Q: The target is a bacterial response regulatory domain-containing protein: MSDTSSIRILTVDDHKMFREGLAMVLATQPDMDLVAQATNGREAIQQFRQHRPDITLMDLQMPEMNGLQAMVAIRKEFPDAKIIILTTYESDVGDALKLGARAYLLKTQLDKELLGTIRAVQAGPGS

The starting design is a 94-residue minibinder: DIEEIEEELDEEFEELKKLAQEIAKRKHVPKEKKKKFYELLLQFAIAFFLLFRVEERRDRGGGDEETEEVIERLIERLRRIAEKFFRLFKKLKQ

This is the structural model for those sequences.
């Protein structure tokens, strides 16, 4: 009855194969529910408004509106939004954290770190 | 021809995806084994993304021998991930 603790997830990435890989890994977890996918920053804002996810996985490097811009826009409207930034380079991490990301993940580490990070961010500070 | 190789790799990903979905439907396969197949798919997707980024950089200002070596290494890694997937899949059928 009370399987209401599913973590509702939005993924944002403009690369089809990468989005599909994320979706399949998330699907292996009974406590996680991929509620929407977006392919760019503007779509991410629209999907966030519509689905109000618990966790947003946000790629930084997208055309037109990058992931930092999308994160700032979402957090301006939804200050409690929990956004995990996905990035290729560690040099991007400082800006993401200063602008309000709850965590970051290097794409090269996702196969090992994704699920634990999602759960840690959902649980909140102090873990 | 990098474009031809990438097309082959994309088709291979689609095949691996179909197999992983079929494995997911099998109740006799433990969850940890099912998870391994999806992890390999994510590893493949990551390596393909990296290949895409290296090619993008090359196109914008300079491939050299080191860049081509990285491309070759990423292609080899992609193929090795697929081979590992198929080896694990064959073990399930036995």
């Amino acid at each position: 009855m009370s399987d209401t603790s599913s973590i509702r997830i939005l993924t944002v990435d403009d690369h089809k194969m990468f989005r599909e890989g994320l979706a399949m890994v998330l699907a292996t977890q009974p406590d996680m529910d991929l509620v929407a996918q977006a392919t760019n920053g503007r779509e991410a804002i629209q999907q966030f408004r519509q689905h109000r996810p618990d966790i947003t996985l946000m790629d930084l490097q997208m055309p037109e509106m990058n992931g930092l811009q999308a994160m700032v826009a979402i957090r301006k409207e939804f200050p409690d939004a929990k956004i995990i930034i996905l990035t290729t380079y560690e040099s991007d991490v400082g800006d993401a954290l200063k602008l309000g990301a709850r965590a970051y993940l290097l794409k090269t580490q996702l196969d090992k770190e994704l699920l634990g990070t999602i759960r840690a961010v959902q649980a909140g500070p102090g873990s | 021809d990098i474009e031809e190789i990438e097309e082959e790799l994309d088709e291979e990903f689609e095949e691996l995806k179909k197999l992983a979905q079929e494995i997911a439907k099998r109740k006799h396969v433990p969850k940890e084994k099912k998870k391994k197949f999806y992890e390999l798919l994510l590893q493949f997707a990551i390596a393909f993304f990296l290949l895409f980024r290296v090619e993008e950089r090359r196109d914008r200002g300079g491939g050299d021998e080191e860049t081509e070596e990285v491309i070759e290494r990423l292609i080899e890694r992609l193929r090795r991930i697929a081979e590992k997937f198929f080896r694990l899949f064959k073990k399930l059928k036995q």

How does it sit?

A: Structures and binding outcomes here all come from computation, with nothing measured experimentally. The binder's second helix runs across target Met17, Gly21, Met24 and Val25, reaching target His15, Lys107 and Asp111. Its first helix adds Phe13 against target Met17, and salt bridges to target Lys16 and Glu20. Each mutant is compared with the baseline, the best design so far.

Q: Binder Phe13 rests on target Met17 and Glu20, and Phe49 on target His15 and Lys107. Tighter or looser binding after Phe13→Arg and Phe49→Trp?

A: Looser, by prediction, with no reliable placement on the target. Either the new charge or the larger ring could be responsible.

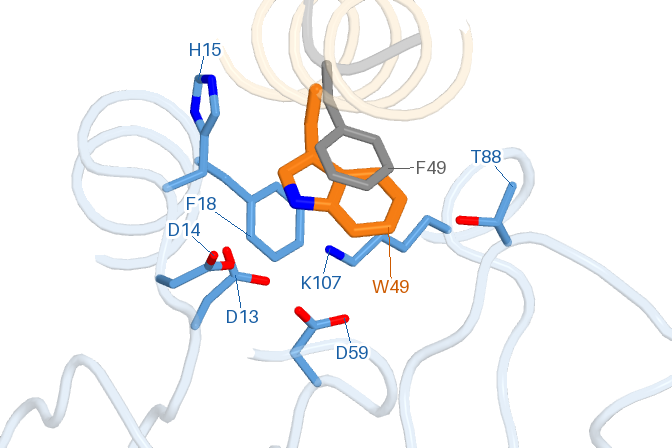
Phe49→Trp near target His15 and Lys107, with the old side chain gray, the new one orange and target residues blue. Throughout, dashed lines are the polar contacts of just the one model drawn; the text goes by what most predictions agree on, which may be fewer bonds.

Q: Binder Tyr38 lies against target Met24, Val25 and Thr28. Would Tyr38→Val be a step backward?

A: No, a predicted step forward, and it becomes the baseline. Valine reaches the same residues, suggesting that a compact nonpolar group suits this patch better than a bulky ring.

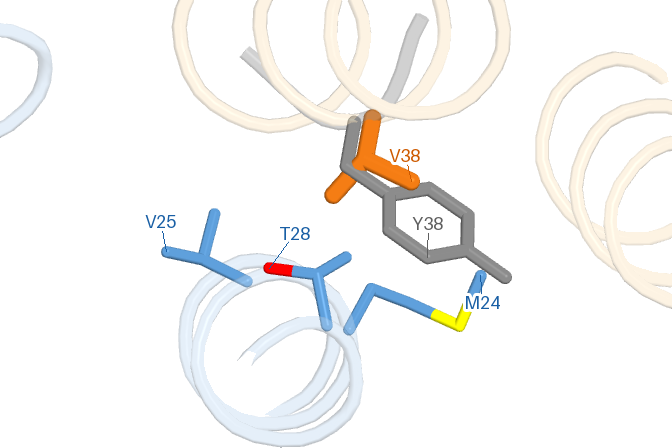
Tyr38→Val beside target Met24, Val25 and Thr28.

Q: Does Phe13→Val alone, at the contact with target Met17 and Glu20, disrupt association?

A: Yes, predicted association is badly disrupted. Valine keeps target Met17 but loses Glu20, the binder shifts, and its Glu14 no longer pairs with target Lys16. The ring's reach probably helps hold the first helix in position.

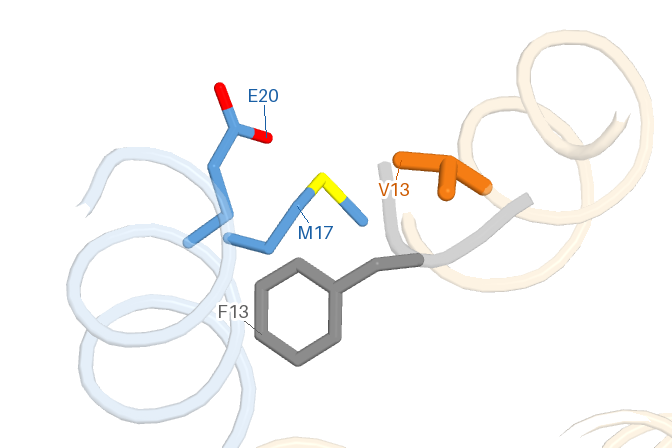
Phe13→Val near target Met17 and Glu20, with the old binder laid onto the new pose.

Q: Binder Leu42 touches target Gly21, Val25, Leu110 and Asp111; Phe48 touches target Met17, and Leu50 target Thr108. Are Leu42→Ala, Phe48→Leu and Leu50→Met likely to hurt?

A: Yes, they likely hurt a great deal, and no dependable complex emerges. Alanine may leave a cavity, though the substitutions cannot be judged separately.

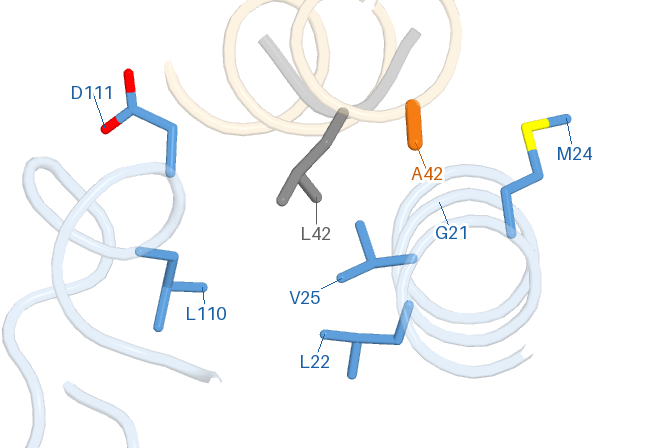
Leu42→Ala among target Gly21, Val25, Leu110 and Asp111.

Q: Binder Phe44 also meets target Met17. Will Phe44→Trp let the binder engage more strongly?

A: No, less strongly in the model. Tryptophan still meets target Met17, so the contacts don't explain the loss.

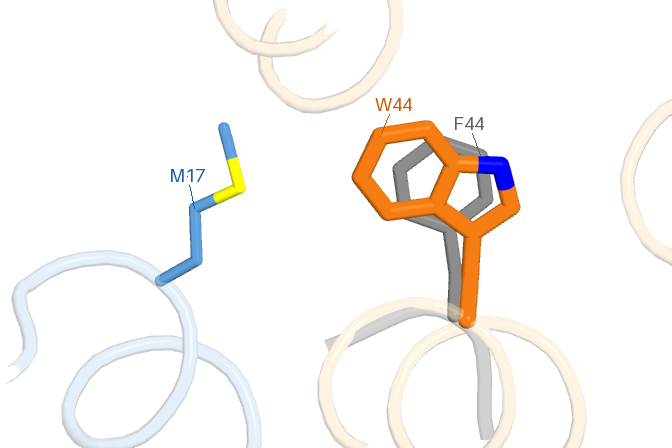
Phe44→Trp beside target Met17.

Q: Binder Leu41 leans on target Met24, while Phe89, in the third helix, has no lasting target contact. How do Leu41→Ile and Phe89→Tyr compare with the baseline?

A: They probably outperform it, and both carry forward. Isoleucine keeps target Met24, and Tyr89 stays out of the interface. Binder Lys17 now packs against target Met24, and Arg53 against target Gln61. This mutant alone cannot apportion the credit.

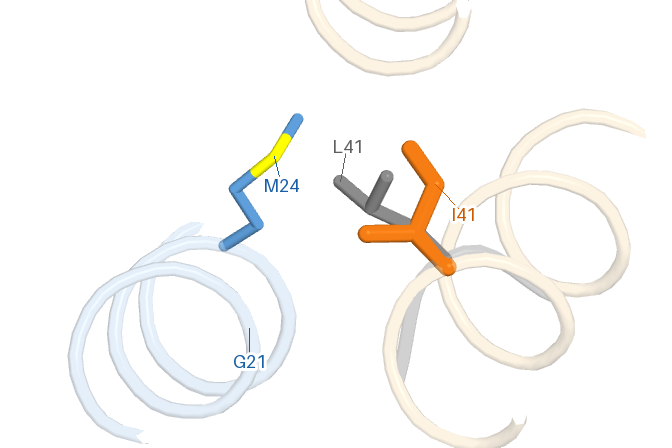
Leu41→Ile beside target Gly21 and Met24.

Q: Tighter or looser after Ile41→Leu, which reverses the substitution at target Met24 but keeps binder Tyr89?

A: Looser, as computed, which points to isoleucine as a source of the previous gain. Leucine also touches target Met24, so the difference may lie in shape, with isoleucine branching closer to the backbone.

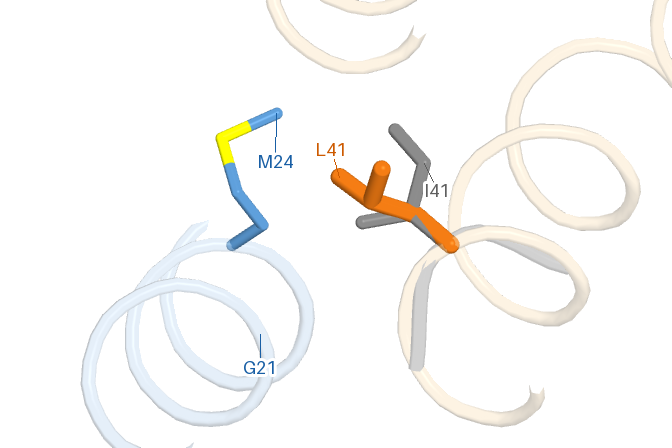
Ile41→Leu beside target Gly21 and Met24.

Q: Binder Arg53 hydrogen-bonds to target Gln61 and lies against it. Would Arg53→Glu set the binder back?

A: No, the prediction is more like standing still, and arginine stays. Glutamate loses the bond and only grazes target Tyr89, so that bond seems to contribute little here.

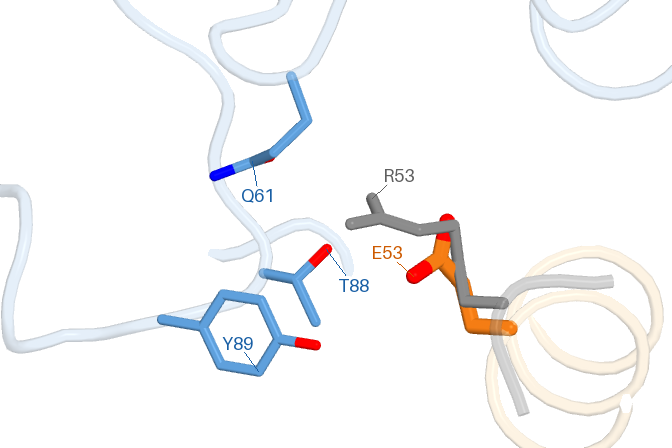
Arg53→Glu near target Gln61, Thr88 and Tyr89.

Q: Binder Glu39 brushes target Asp111, while Phe13 covers target Met17 and Glu20, and Phe49 target His15 and Lys107. Do Phe13→Leu, Glu39→Pro and Phe49→Leu disrupt association?

A: Yes, severely in the model, which cannot place the binder with confidence. Proline lacks the backbone hydrogen that a helix uses, and losing the Phe13 ring is also suspect.

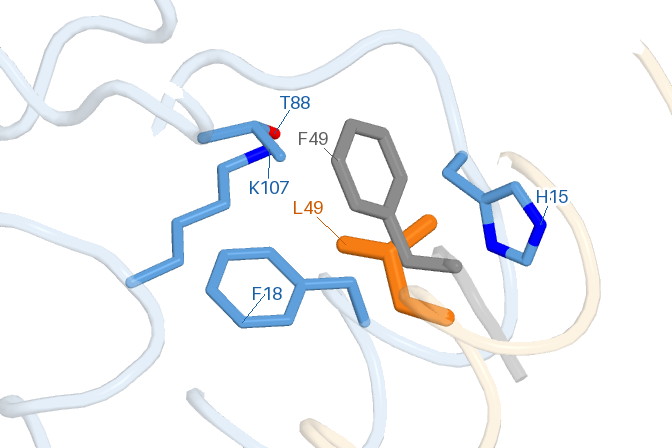
Phe49→Leu near target His15, Phe18 and Lys107.

Q: Are Phe13→Val, Glu39→Leu and Arg53→Ile likely to hurt, at the contacts with target Met17 and Glu20, Asp111, and Gln61 respectively?

A: Yes, a large loss is expected, with no settled pose. Phe13→Val was very costly by itself, so this says little about the other substitutions.

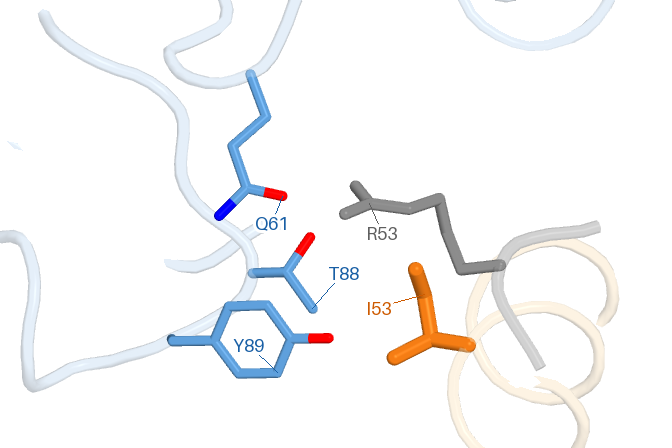
Arg53→Ile near target Gln61, Thr88 and Tyr89.

Q: Binder Leu42 now sits among target Gly21, Leu22, Val25 and Leu110. Phe44 touches target Met17, and Arg57 skims target Tyr89. Will Leu42→Ile, Phe44→His and Arg57→His strengthen engagement?

A: No, predicted engagement is far weaker, and the placement is uncertain. Isoleucine may fit the hollow poorly, or histidine may be too polar beside methionine.

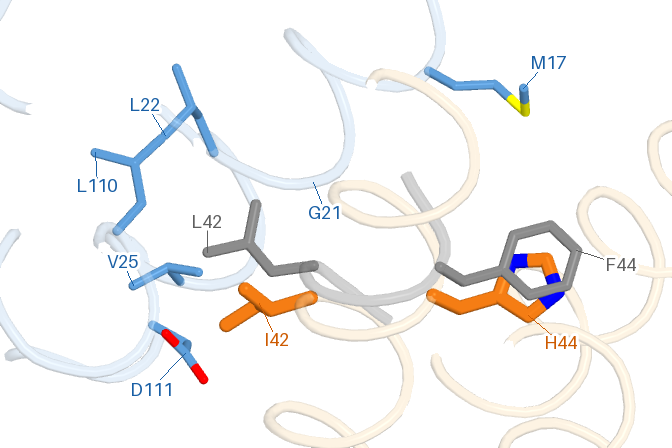
Leu42→Ile and Phe44→His near target Met17, Gly21, Val25 and Leu110.

Q: Binder Gln43 hydrogen-bonds to target Asp111, and Phe13 and Phe44 both contact target Met17. Evaluate Phe13→Leu, Gln43→Asn and Phe44→Arg against the baseline.

A: They probably underperform it by a wide margin, giving no trustworthy pose. Plausibly, target Met17 loses aromatic cover, while the shorter asparagine may fall short of target Asp111.

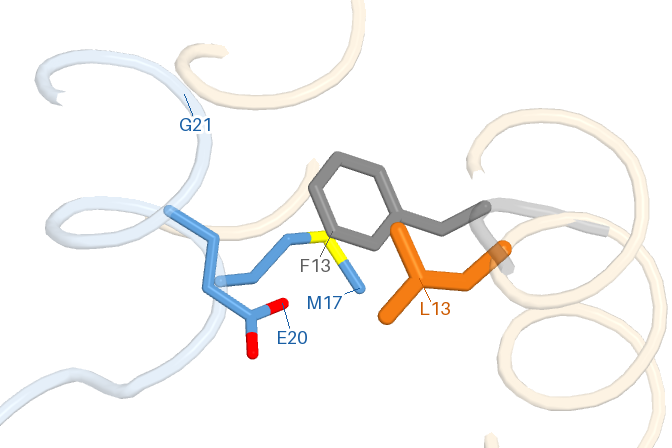
Phe13→Leu near target Met17, Glu20 and Gly21, with the mutant laid onto the earlier design's pose.

Q: Binder Ile41 touches target Met24, Phe44 target Met17, and Arg57 just reaches target Tyr89. Tighter or looser after Ile41→Val, Phe44→Met and Arg57→Asn?

A: Much looser, by prediction, without a convincing complex. Thinner packing against the target methionines is a possible cause, though no substitution is isolated.

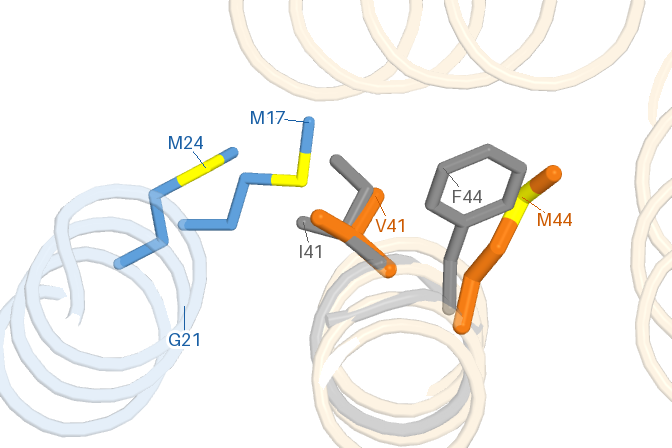
Ile41→Val and Phe44→Met near target Met17, Gly21 and Met24.

Q: Binder Lys17 pairs with target Glu20 and touches Met24. Val38 meets target Met24, Val25 and Thr28, and Ile46 meets target Phe18 and Lys107. Would Lys17→Arg, Val38→Phe and Ile46→Leu be a step backward?

A: Yes, modelled binding worsens sharply, and no pose is reliable. A ring returning to position 38 may crowd the site, though the other substitutions could share the blame.

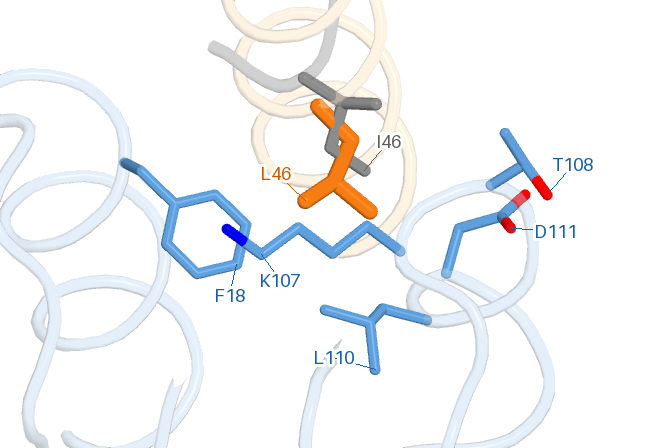
Ile46→Leu near target Phe18, Lys107 and Thr108.

Q: Binder Phe49 lies against target His15 and Lys107. Does Phe49→Glu disrupt association?

A: No, predicted association is greatly promoted, and this becomes the baseline. Glutamate keeps both neighbors, adding a hydrogen bond to target His15 and a salt bridge with target Lys107. It also lies near acidic target Asp13 and Asp59, but binder Arg53 now pairs with that Asp59, perhaps easing the repulsion. The ring was apparently leaving polar partners unused.

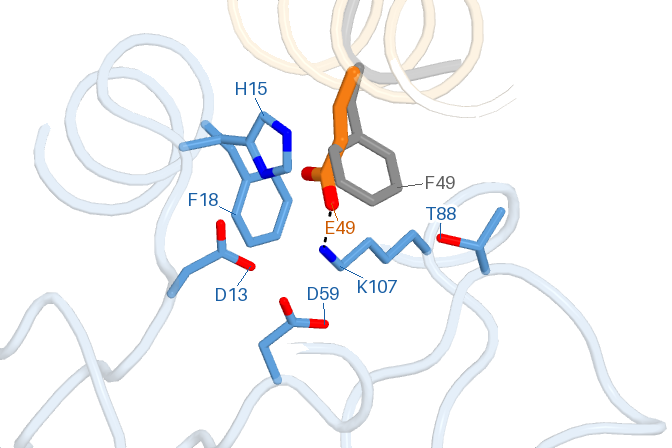
Phe49→Glu among target Asp13, His15, Asp59 and Lys107.

Q: Binder Lys17 forms a salt bridge with target Glu20, and Leu42 contacts target Phe18, Gly21, Leu22, Val25 and Leu110. Are Lys17→Gln and Leu42→Met likely to hurt?

A: Yes, they likely do. Glutamine offers target Glu20 a hydrogen bond in place of the salt bridge, methionine misses target Leu110, and binder Glu14 parts from target Lys16. Weaker charge pairing or poorer packing could account for it.

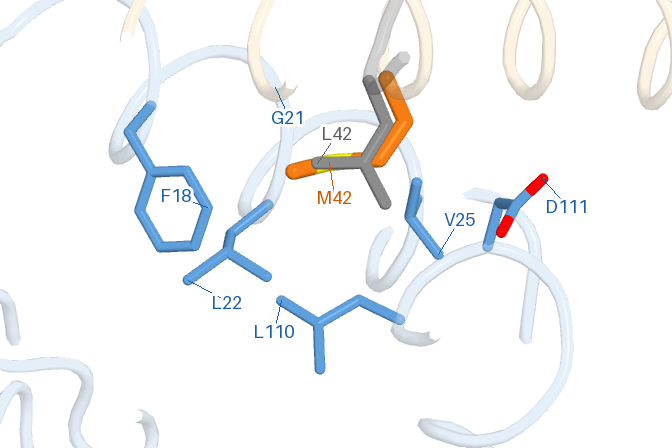
Leu42→Met among target Phe18, Gly21, Leu22, Val25 and Leu110.

Q: Binder Phe13 covers target Met17 and Glu20, Ile41 touches target Met24, and Glu49 bonds with target His15 and Lys107. Will Phe13→Tyr, Ile41→Thr and Glu49→Lys make engagement stronger?

A: No, far weaker in the model, with no credible placement. Lysine would face target Lys107 with a like charge, and the new hydroxyls may also disturb nonpolar packing.

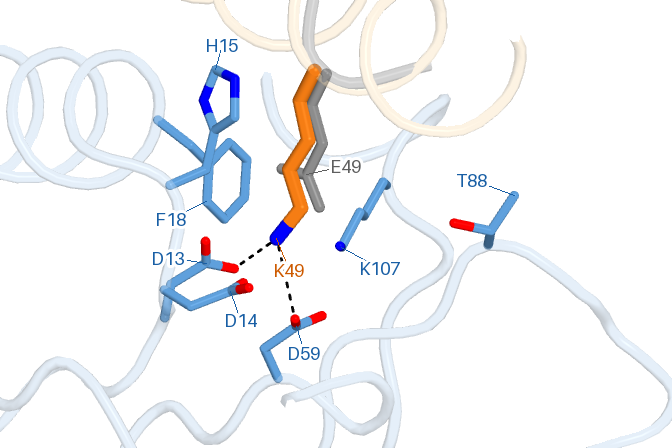
Glu49→Lys among target Asp13, His15, Asp59 and Lys107.

Q: Binder Lys35 grazes target Thr28 and Gln29. Val38 touches target Met24, Val25 and Thr28, and Ile46 target Phe18, Lys107 and Thr108. Evaluate Lys35→Leu, Val38→Ala and Ile46→Val.

A: Together they probably outperform the baseline, and they replace it. Leucine settles against target Thr28 and Leu115, alanine keeps target Met24 and Val25, and valine retains isoleucine's partners. Binder Glu39 now packs against target Asp111, though Glu14 loses its bridge to target Lys16. Smaller side chains may let the helix nestle in while leucine extends the nonpolar contact, but the credit belongs to the set.

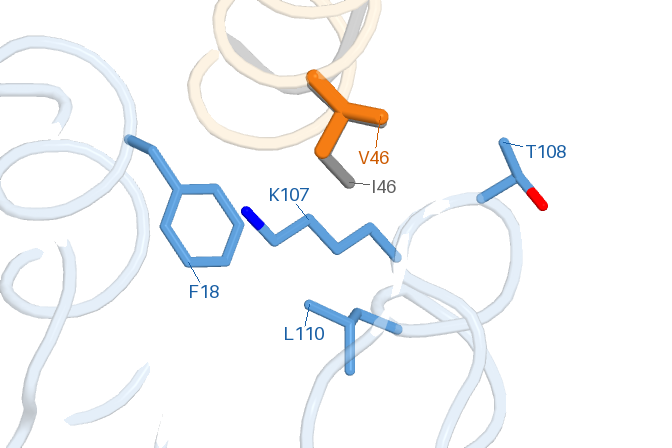
Ile46→Val near target Phe18, Lys107 and Thr108.

Q: Binder Glu65, in the third helix, makes no persistent target contact. Tighter or looser after Glu65→Pro?

A: Neither, really, by prediction, so glutamate stays. Proline is also away from the target, and is perhaps tolerated because it falls near the start of its helix.

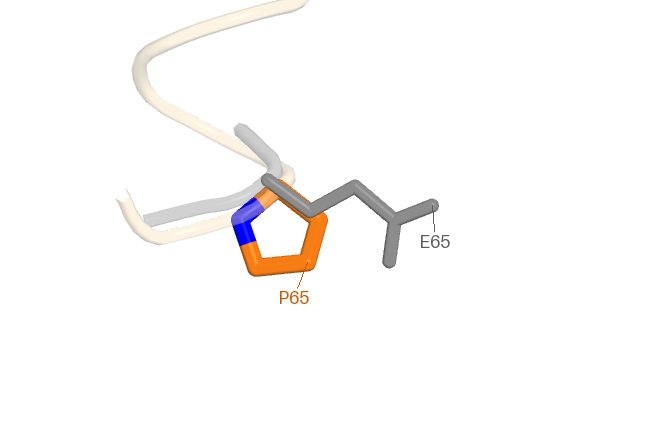
Glu65→Pro, with no target residue close enough to be drawn.

Q: Which design comes out best overall?

A: The one carrying Lys35→Leu, Tyr38→Ala, Leu41→Ile, Ile46→Val, Phe49→Glu and Phe89→Tyr. It is predicted to bind far better than the start, with a confidently modelled interface.

Its sequence is: DIEEIEEELDEEFEELKKLAQEIAKRKHVPKEKKLKFAELILQFAVAFELLFRVEERRDRGGGDEETEEVIERLIERLRRIAEKFFRLYKKLKQ

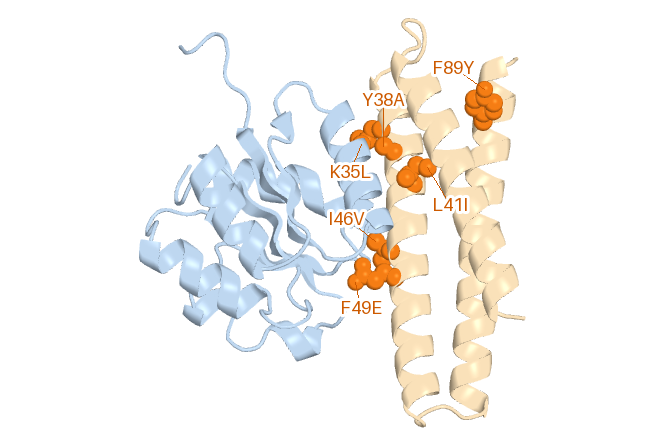
The whole final complex, with the target pale blue, the binder pale orange and side chains that differ from the start as orange spheres.

Q: What does this target want from a binder?

A: The predictions favor close nonpolar packing along the target helix bearing Met17, Met24 and Val25. Around target Met17, that means phenylalanine at binder positions 13 and 44, accompanied by Phe48. Against target Met24, they prefer isoleucine at 41 and a small side chain at 38. Binder Leu42 fills the hollow by target Gly21 and Leu110, and Leu35 and Val46 are favored in combination with Ala38.

At the polar end, they strongly favor glutamate at binder 49, facing target His15 and Lys107. Binder Lys17 and Gln43 keep polar partners in target Glu20 and Asp111, although neither was tested alone, while Arg53 appeared replaceable before Glu49 was introduced.

The predictions argue against valine at binder 13, tryptophan at 44, and a bulky ring at 38. Replacing Leu42, putting proline at 39 or placing a positive charge at 49 also looks risky, though that evidence comes only from combined substitutions.